Q: The target is a DUF1858 domain-containing protein from Trichlorobacter, possibly a single domain of it: MTITLTADTSVLELVEHHPETEAVFERYTKRLGICICCECLFCSLKDVAARYELDLDELMARLNSAIESDLKESPCA

The starting antibody Fv, numbered sequentially along each chain: VH: QVQLVQSGAEVKKPGASVKVSCKASGYTSTEPLVSWVRQAPGQGLEWMGVIRLDGSTDYAQKLQGRVTMTTDTSTSTAYMELRSLRSDDTAVYYCARIFGSALDVWGQGTTVTVSS VL: DIQMTQSPSSLSASVGDRVTITCRASEDIDDELSWYQQKPGKAPKLLIYAATSLRTGVPSRFSGSGSGTDFTLTISSLQPEDFATYYCQQDYDLSTFGQGTKLEIK

Predicted starting complex, target first:
């Protein structure tokens, strides 16, 4: 169930496989005043970090944390 | 490499306004994402507000109606204007760059003294 | 507004001591917490972001822990240059700083 996140993973690929990661991008959107999913849907995470002056390690850590938390809180059906 | 250079110290009378500038250099982008923080003498840090990349702002509730934050992207400069000054607005005013979720680069501070 | 309460307000310690400073948020702020060091007459310096992540160039004796409402900054072995005032900051909804913790030489 776990995909491997890399700097080259796109926003689209990530939110398609892990919809819970939209909340992470929404926090950045609120902070930045821009919609990452609107403006950079096809960007790699590396490109998102570079374009919006984000810390890539922080971004990836937050995305991985969101995926891990959802797995714990979303029991298998 | 990113540096924030603020305008010089100001002395103002109660009721006046002050506008502090914060010029960014060393950016690969011309769009400063900044927050403003002040510190009264001997006191802690007080968050004032943020201006975002789309020009939207949020201000500390205490300062609503008295503060305006703007940017000039052509000069990579952010501005903070505080109106209707009172003696308890005497403080050092900092601009700081938002990087990710934190304020990683700070300006040198601008002392604003409000005295009758 | 989300209130940030730091504890203690001040403390005295000796070089080599292990020091902990806590910060409590009035609401769940997830991991949206940063720690700053400030020396007199200087601008604050970022130490920790995202509750636990060490800023590049900050000595590894500094660490952050916690999530939700309770957060801790730890200095594992205090050095002479660590005597300063420390602030936490939440950036979850608007932003607020804790009142600061002054760390003094014993």
């Amino acid at each position: 169930m776990t995909i491997t996140l890399t700097a080259d993973t796109s926003v689209l690929e990530l939110v398609e496989h892990h919809p819970e990661t939209e909340a992470v991008f929404e926090r950045y959107t609120k902070r930045l005043g821009i919609c990452i999913c609107c403006e950079c849907l096809f960007c790699s995470l590396k490109d998102v970090a570079a374009r919006y002056e984000l810390d890539l390690d922080e971004l990836m850590a937050r995305l991985n944390s969101a995926i891990e938390s959802d797995l714990k809180e979303s029991p298998c059906a | 490499q990113v540096q924030l250079v603020q305008s010089g110290a100001e002395v103002k009378k109660p009721g006046a306004s002050v506008k502090v500038s914060c010029k960014a250099s060393g950016y690969t982008s011309t769009e400063p994402l900044v927050s403003w923080v002040r510190q009264a003498p001997g006191q802690g840090l007080e968050w004032m507000g943020v201006i975002r990349l789309d020009g939207s702002t949020d201000y500390a509730q205490k300062l609503q109606g008295r503060v305006t934050m703007t940017t000039d992207t052509s000069t990579s400069t952010a501005y903070m204007e505080l109106r209707s000054l009172r003696s308890d607005d005497t403080a050092v005013y900092y601009c700081a760059r938002i990087f990710g979720s934190a304020l990683d680069v700070w300006g040198q501070g601008t002392t604003v003294t409000v005295s009758s | 507004d989300i209130q940030m309460t730091q504890s203690p307000s001040s403390l005295s310690a000796s070089v080599g001591d292990r020091v902990t400073i806590t910060c409590r948020a009035s609401e769940d702020i997830d991991d949206e917490l940063s720690w700053y060091q400030q020396k007199p007459g200087k601008a604050p310096k970022l130490l920790i972001y995202a509750a636990t992540s060490l800023r590049t160039g900050v000595p590894s004796r500094f660490s952050g822990s916690g999530s939700g409402t309770d957060f801790t900054l730890t200095i594992s072995s205090l050095q002479p240059e660590d005597f300063a005032t420390y602030y936490c900051q939440q950036d979850y909804d608007l932003s607020t700083f804790g009142q600061g913790t002054k760390l003094e030489i014993k």

A: The structures are computed, so every effect on binding is a prediction, not a measurement.

Q: With H: and L: marking the antibody's heavy and light chains, and target residues unprefixed, what does H:Y27W/H:L53E/L:D30V do?

A: Initially H:Y27 rests against E53, H:L53 touches L32 and shares a backbone hydrogen bond with it, and L:D30 forms a salt bridge with R27. The candidate is predicted to weaken binding. Its placement is too uncertain to read new contacts, though a charge beside nonpolar L32 and the removal of R27's partner are plausible costs.

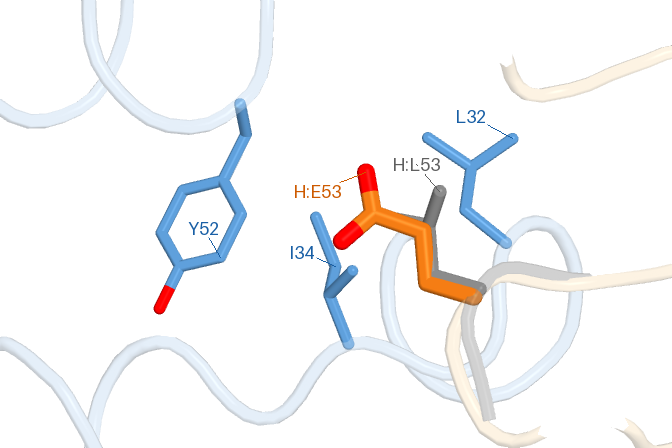
H:L53E near target L32, I34 and Y52, with the old side chain gray, the new one orange and target residues blue. The close-ups each come from a single predicted structure, whose polar contacts are dashed; the text counts only contacts that most of the models share.

Q: What about H:S101W, in CDR-H3?

A: The serine hydrogen-bonds to E58 and R62. Predicted binding is essentially unchanged, so the starting design remains the incumbent. Tryptophan lies against Y28, E58 and R62, perhaps making up in surface contact for the lost hydrogen bonds and two light-chain salt bridges that also disappear.

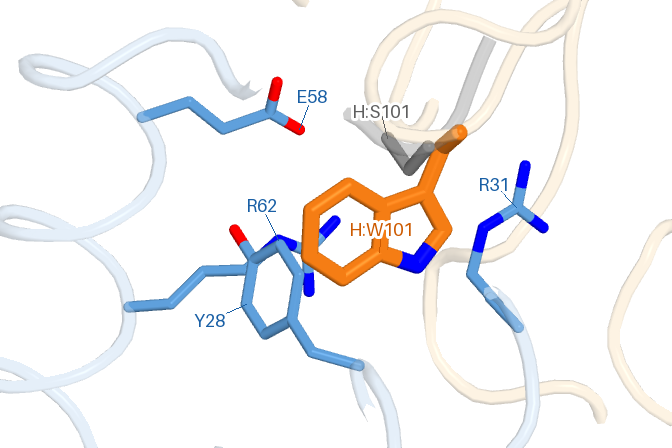
H:S101W with target Y28, R31, E58 and R62.

Q: And H:S29N?

A: This CDR-H1 serine only grazes E53. The predicted effect is neutral, and the replacement is not kept. Asparagine just brushes A50 and E53, apparently too lightly to matter.

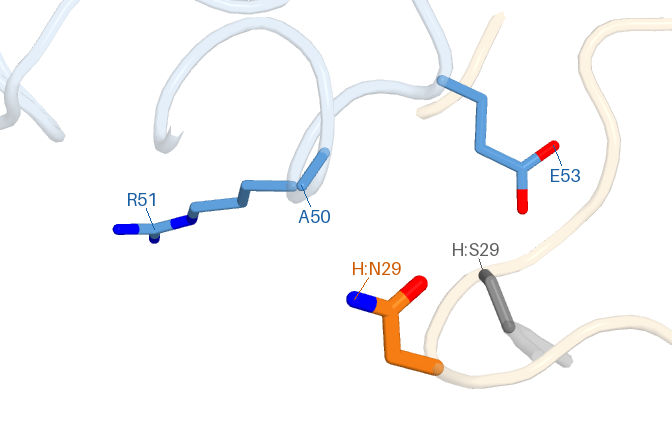
H:S29N with target A50, R51 and E53.

Q: How does H:R52M/H:F99N/L:D31Q fare?

A: H:R52 hydrogen-bonds to the K30 backbone and lies along R31, L32 and G33. H:F99 covers E53, L54 and D55, and L:D31 pairs with R62. Predicted binding stays about level, and the incumbent stands. Methionine keeps the packing without the hydrogen bond, glutamine loses the salt bridge, and asparagine bonds to the D55 backbone, which may offset those losses.

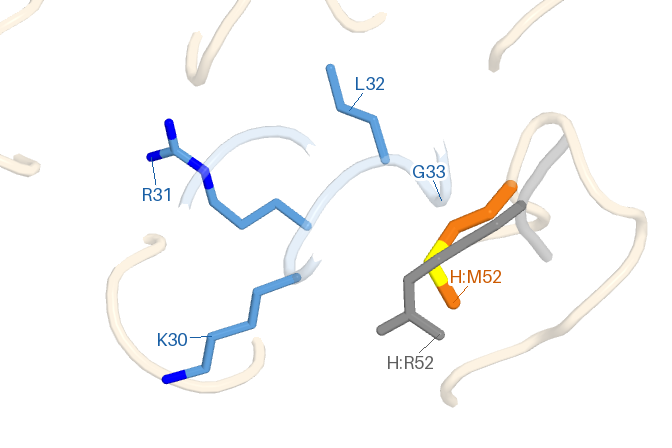
H:R52M with target K30, R31, L32 and G33.

Q: What happens with H:A102G/L:E32Y?

A: H:A102 has no steady target contact, while L:E32 in CDR-L1 forms salt bridges with R27, R31 and R62. The pair is predicted to strengthen binding and becomes the incumbent. Tyrosine lies against all three arginines and hydrogen-bonds to R62, and new backbone hydrogen bonds to R27 and R31 appear elsewhere. An aromatic ring suits arginine's flat charged group, but glycine, though it makes no contact, might also help by letting CDR-H3 settle.

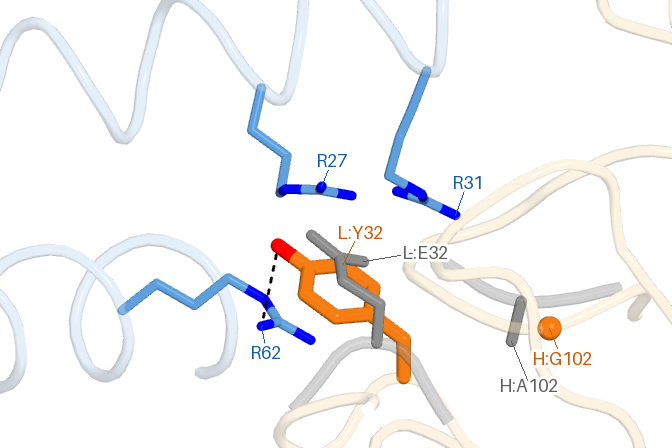
L:E32Y and H:A102G with target R27, R31 and R62.

Q: On that background, what of H:L53A/H:F99R/L:R55K?

A: H:L53 bonds backbone to backbone with L32 and touches I34, H:F99 rests on L54 and D55, and L:R55 has no lasting contact. The predicted effect is positive, and all three are carried forward. Alanine keeps the backbone bond, which needs no large side chain. Arginine retains the packing and adds hydrogen bonds to the backbone of E53, L54 and D55. A long, positive hydrogen-bond donor plausibly suits this acidic loop, though its contribution is not isolated.

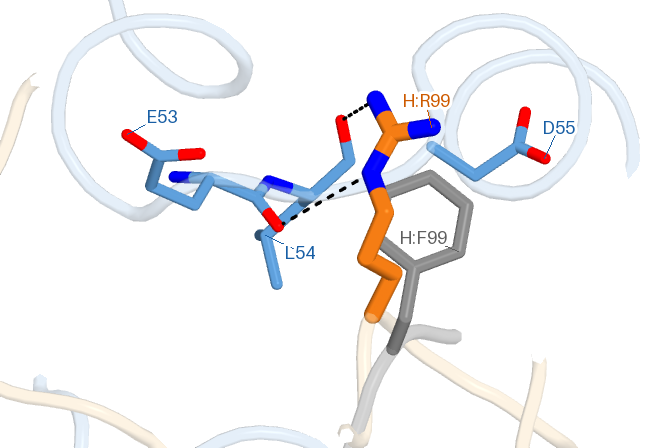
H:F99R with target E53, L54 and D55.

Q: What does H:R52K/H:A53L/H:R99S do?

A: H:R52 now bonds to the backbones of both K30 and R31, H:A53 to that of L32, and H:R99 to the E53–D55 loop. This candidate is predicted to weaken binding and is dropped. Leucine regains side-chain contact, but lysine loses R31 and serine holds only the D55 backbone. The two arginines' reach and multiple donors are probably missed.

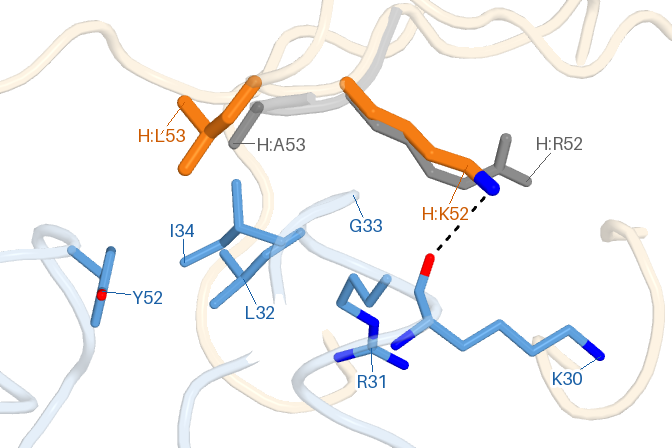
H:R52K and H:A53L with target K30, R31, L32, G33, I34 and Y52.

Q: And H:D54E/L:Y49D/L:D93T?

A: H:D54 touches G33, the framework residue L:Y49 bonds to D55 and leans on E58, and L:D93 pairs with K30. The predicted effect is strongly negative, so the incumbent stays. Glutamate still touches G33, but threonine loses the salt bridge, and the new aspartate sits close to D55 and E58. Repulsion among those acids is a likely contributor.

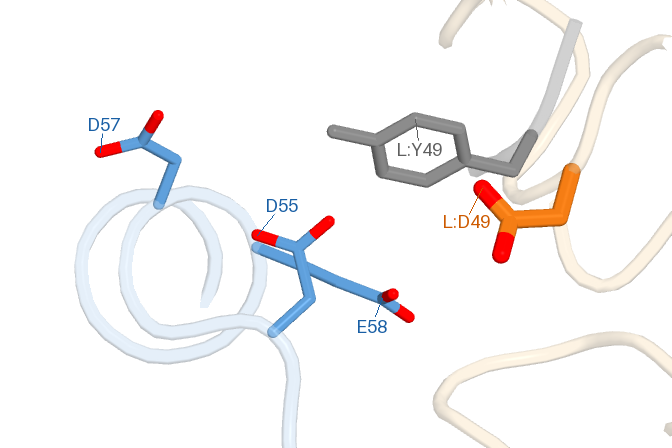
L:Y49D with target D55, D57 and E58.

Q: How about H:G100I/L:Y32N/L:D93A?

A: H:G100 makes a backbone hydrogen bond to R31, L:Y32 lies against R31 and R62 and bonds to the latter, and L:D93 pairs with K30. Binding is predicted to weaken, and none is kept. Isoleucine reaches R27, Y28, R31, E58 and R62, but asparagine only skims R27 and alanine has no steady partner. The light-chain losses may outweigh the added packing.

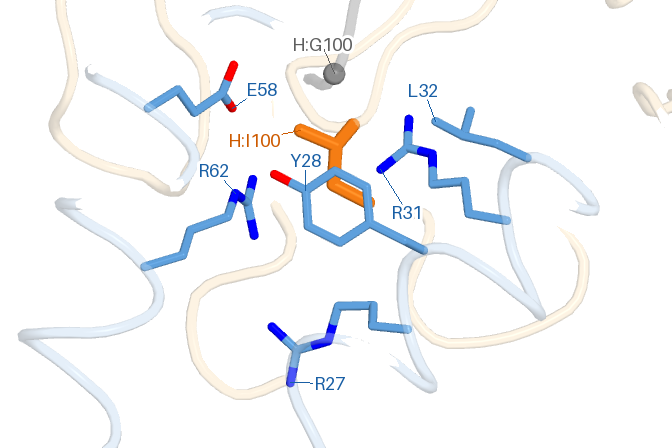
H:G100I with target R27, Y28, R31, L32, E58 and R62.

Q: What comes of H:S29L/H:R99Q/L:Y32D?

A: H:S29 has a backbone hydrogen bond to E53, H:R99 holds E53 through D55, and L:Y32 meets R31 and R62. The set is predicted to weaken binding greatly and is discarded. Leucine makes only glancing contact, and glutamine keeps just the bond to the E53 backbone. Aspartate forms salt bridges with R27, R31 and R62, as the original glutamate did, which suggests that charge pairing here is no substitute for the ring.

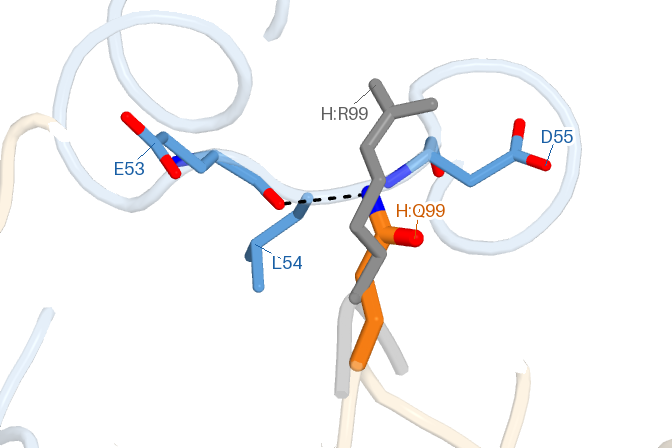
H:R99Q with target E53, L54 and D55.

Q: What about H:L33A/H:I98V/H:G100Y?

A: H:L33 grazes L32 and Y52, H:I98 touches L32, and H:G100 offers only its backbone bond to R31. This combination is predicted to strengthen binding, making it the incumbent. Tyrosine nestles against V24, R27, Y28 and R62, with backbone bonds to R27 and R31. Alanine now sits against L32, and valine against R31 and L32. The ring probably fills space that glycine left empty, while the smaller residues may allow a closer approach. H:R99 shifts from D55 to a backbone bond with R31.

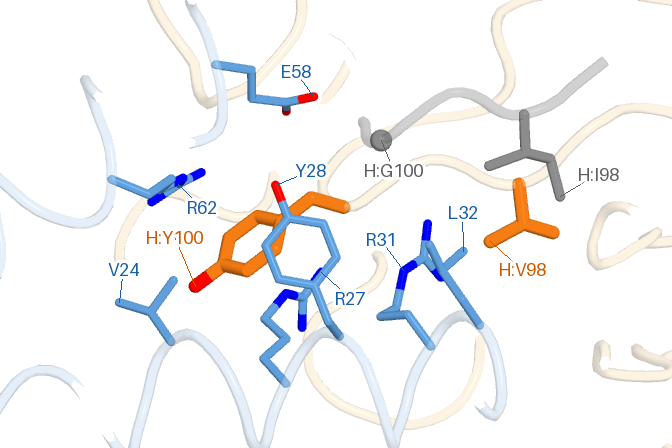
H:G100Y and H:I98V with target V24, R27, Y28, R31, L32, E58 and R62.

Q: And H:G26S/H:S101G/H:G102D?

A: H:G26 has no steady contact, H:S101 hydrogen-bonds to R62, and the H:G102 backbone bonds to R31. The predicted effect is large and negative, leaving the incumbent in place. The new serine merely brushes E53, both hydrogen bonds go, and aspartate lands near the like-charged E58. H:Y100 also leaves V24, so repulsion and a disturbed CDR-H3 may both contribute.

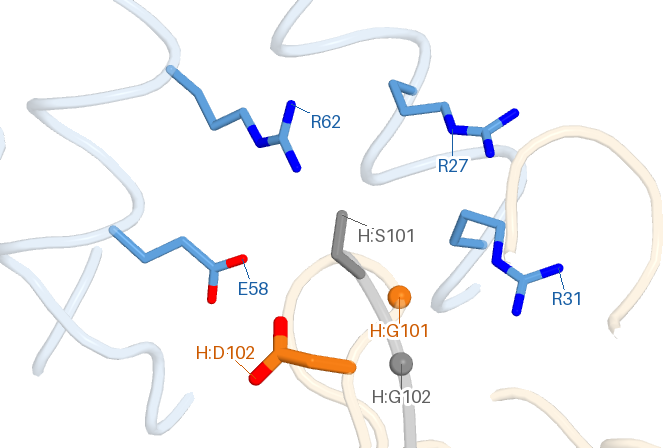
H:S101G and H:G102D with target R27, R31, E58 and R62.

Q: How does H:T30I/H:R52P compare?

A: H:T30 lightly touches R51 and Y52, while H:R52 bonds to the K30 backbone and runs along R31 through G33. The pair is predicted to weaken binding and is not adopted. Isoleucine gains packing with Y52, but proline touches only L32. Methionine covered this stretch in a neutral candidate, so lost coverage or proline's rigidity may matter more than lost charge.

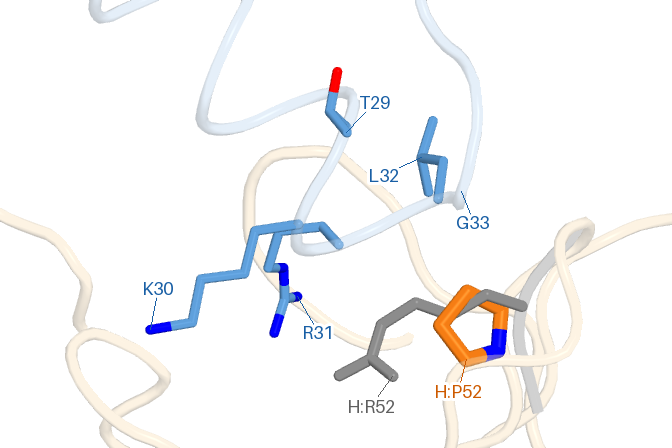
H:R52P with target T29, K30, R31, L32 and G33.

Q: What does H:Y100H/L:D91E change?

A: H:Y100 contacts V24, R27, Y28 and R62, and L:D91 in CDR-L3 forms salt bridges with R27 and R31. The predicted effect is negative, so the incumbent holds. Histidine gains a hydrogen bond to E58 but loses V24 and the backbone bond to R27, and glutamate keeps only the R31 salt bridge. The smaller ring and the longer acid may each fit less well.

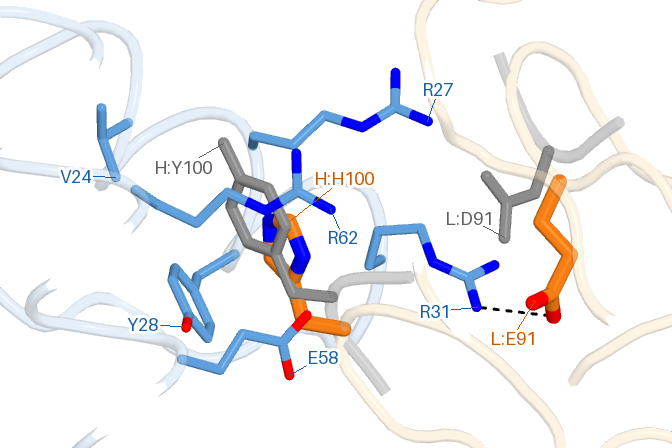
H:Y100H and L:D91E with target V24, R27, Y28, R31, E58 and R62.

Q: And H:T28K/H:V98Y/H:R99W?

A: H:T28 hydrogen-bonds to E53 through both side chain and backbone, H:V98 touches R31 and L32, and H:R99 has its backbone bond to R31. Binding is predicted to weaken sharply, and the candidate is set aside. Lysine loses the side-chain bond, tyrosine finds no new partners, and tryptophan rests on L54 without the R31 bond. H:Y100 loses V24 and H:S101 loses R62, suggesting that two adjacent bulky rings displace the loop.

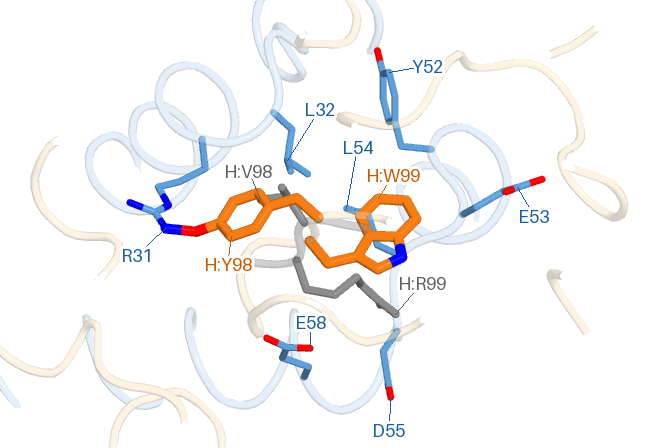
H:R99W and H:V98Y with target R31, L32, Y52, E53, L54, D55 and E58.

Q: What about L:Y49V?

A: This framework tyrosine leans on E58. The replacement is predicted to strengthen binding and is kept. Valine has no steady target contact, but H:Y100 now reaches E58, so a smaller side chain may give CDR-H3 room. Aspartate is also small, but it brought a negative charge to this acidic patch.

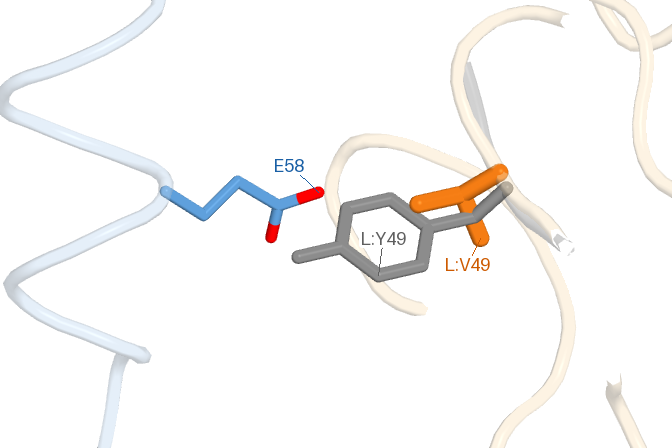
L:Y49V with target E58.

Q: Which design is best overall, and what does this target want from a binder?

A: The best carries H:L33A/H:L53A/H:I98V/H:F99R/H:G100Y/H:A102G/L:E32Y/L:Y49V/L:R55K. It has a confidently modelled interface and is predicted to bind far more strongly than the start: VH: QVQLVQSGAEVKKPGASVKVSCKASGYTSTEPAVSWVRQAPGQGLEWMGVIRADGSTDYAQKLQGRVTMTTDTSTSTAYMELRSLRSDDTAVYYCARVRYSGLDVWGQGTTVTVSS VL: DIQMTQSPSSLSASVGDRVTITCRASEDIDDYLSWYQQKPGKAPKLLIVAATSLKTGVPSRFSGSGSGTDFTLTISSLQPEDFATYYCQQDYDLSTFGQGTKLEIK

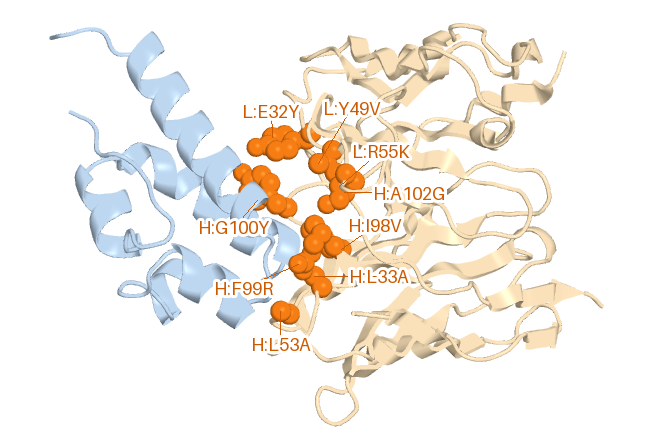
The final complex, with the target pale blue, the binder pale orange and side chains that differ from the start as orange spheres.

A: The predictions favor aromatic rings against the helical surface around R27, Y28 and R62, with tyrosine at H:100 and L:32. Aspartates alongside them supply salt bridges, L:D91 to R27 and R31 and L:D31 to R62, while H:S101 hydrogen-bonds to R62. Around the target's L32, they favor small nonpolar residues at H:33, H:53 and H:98, with a long side chain at H:52 lying along R31 through G33. Arginine at H:99 reaches the E53 backbone, and glycine at H:102 and a small uncharged residue at L:49 appear to leave CDR-H3 room.

They disfavor acids near D55 and E58, paired bulky rings at H:98 and H:99, proline at H:52, and trading the L:32 ring for a small polar or acidic residue. Most of these preferences are inferred from grouped replacements, and only L:Y49V shows a predicted gain on its own.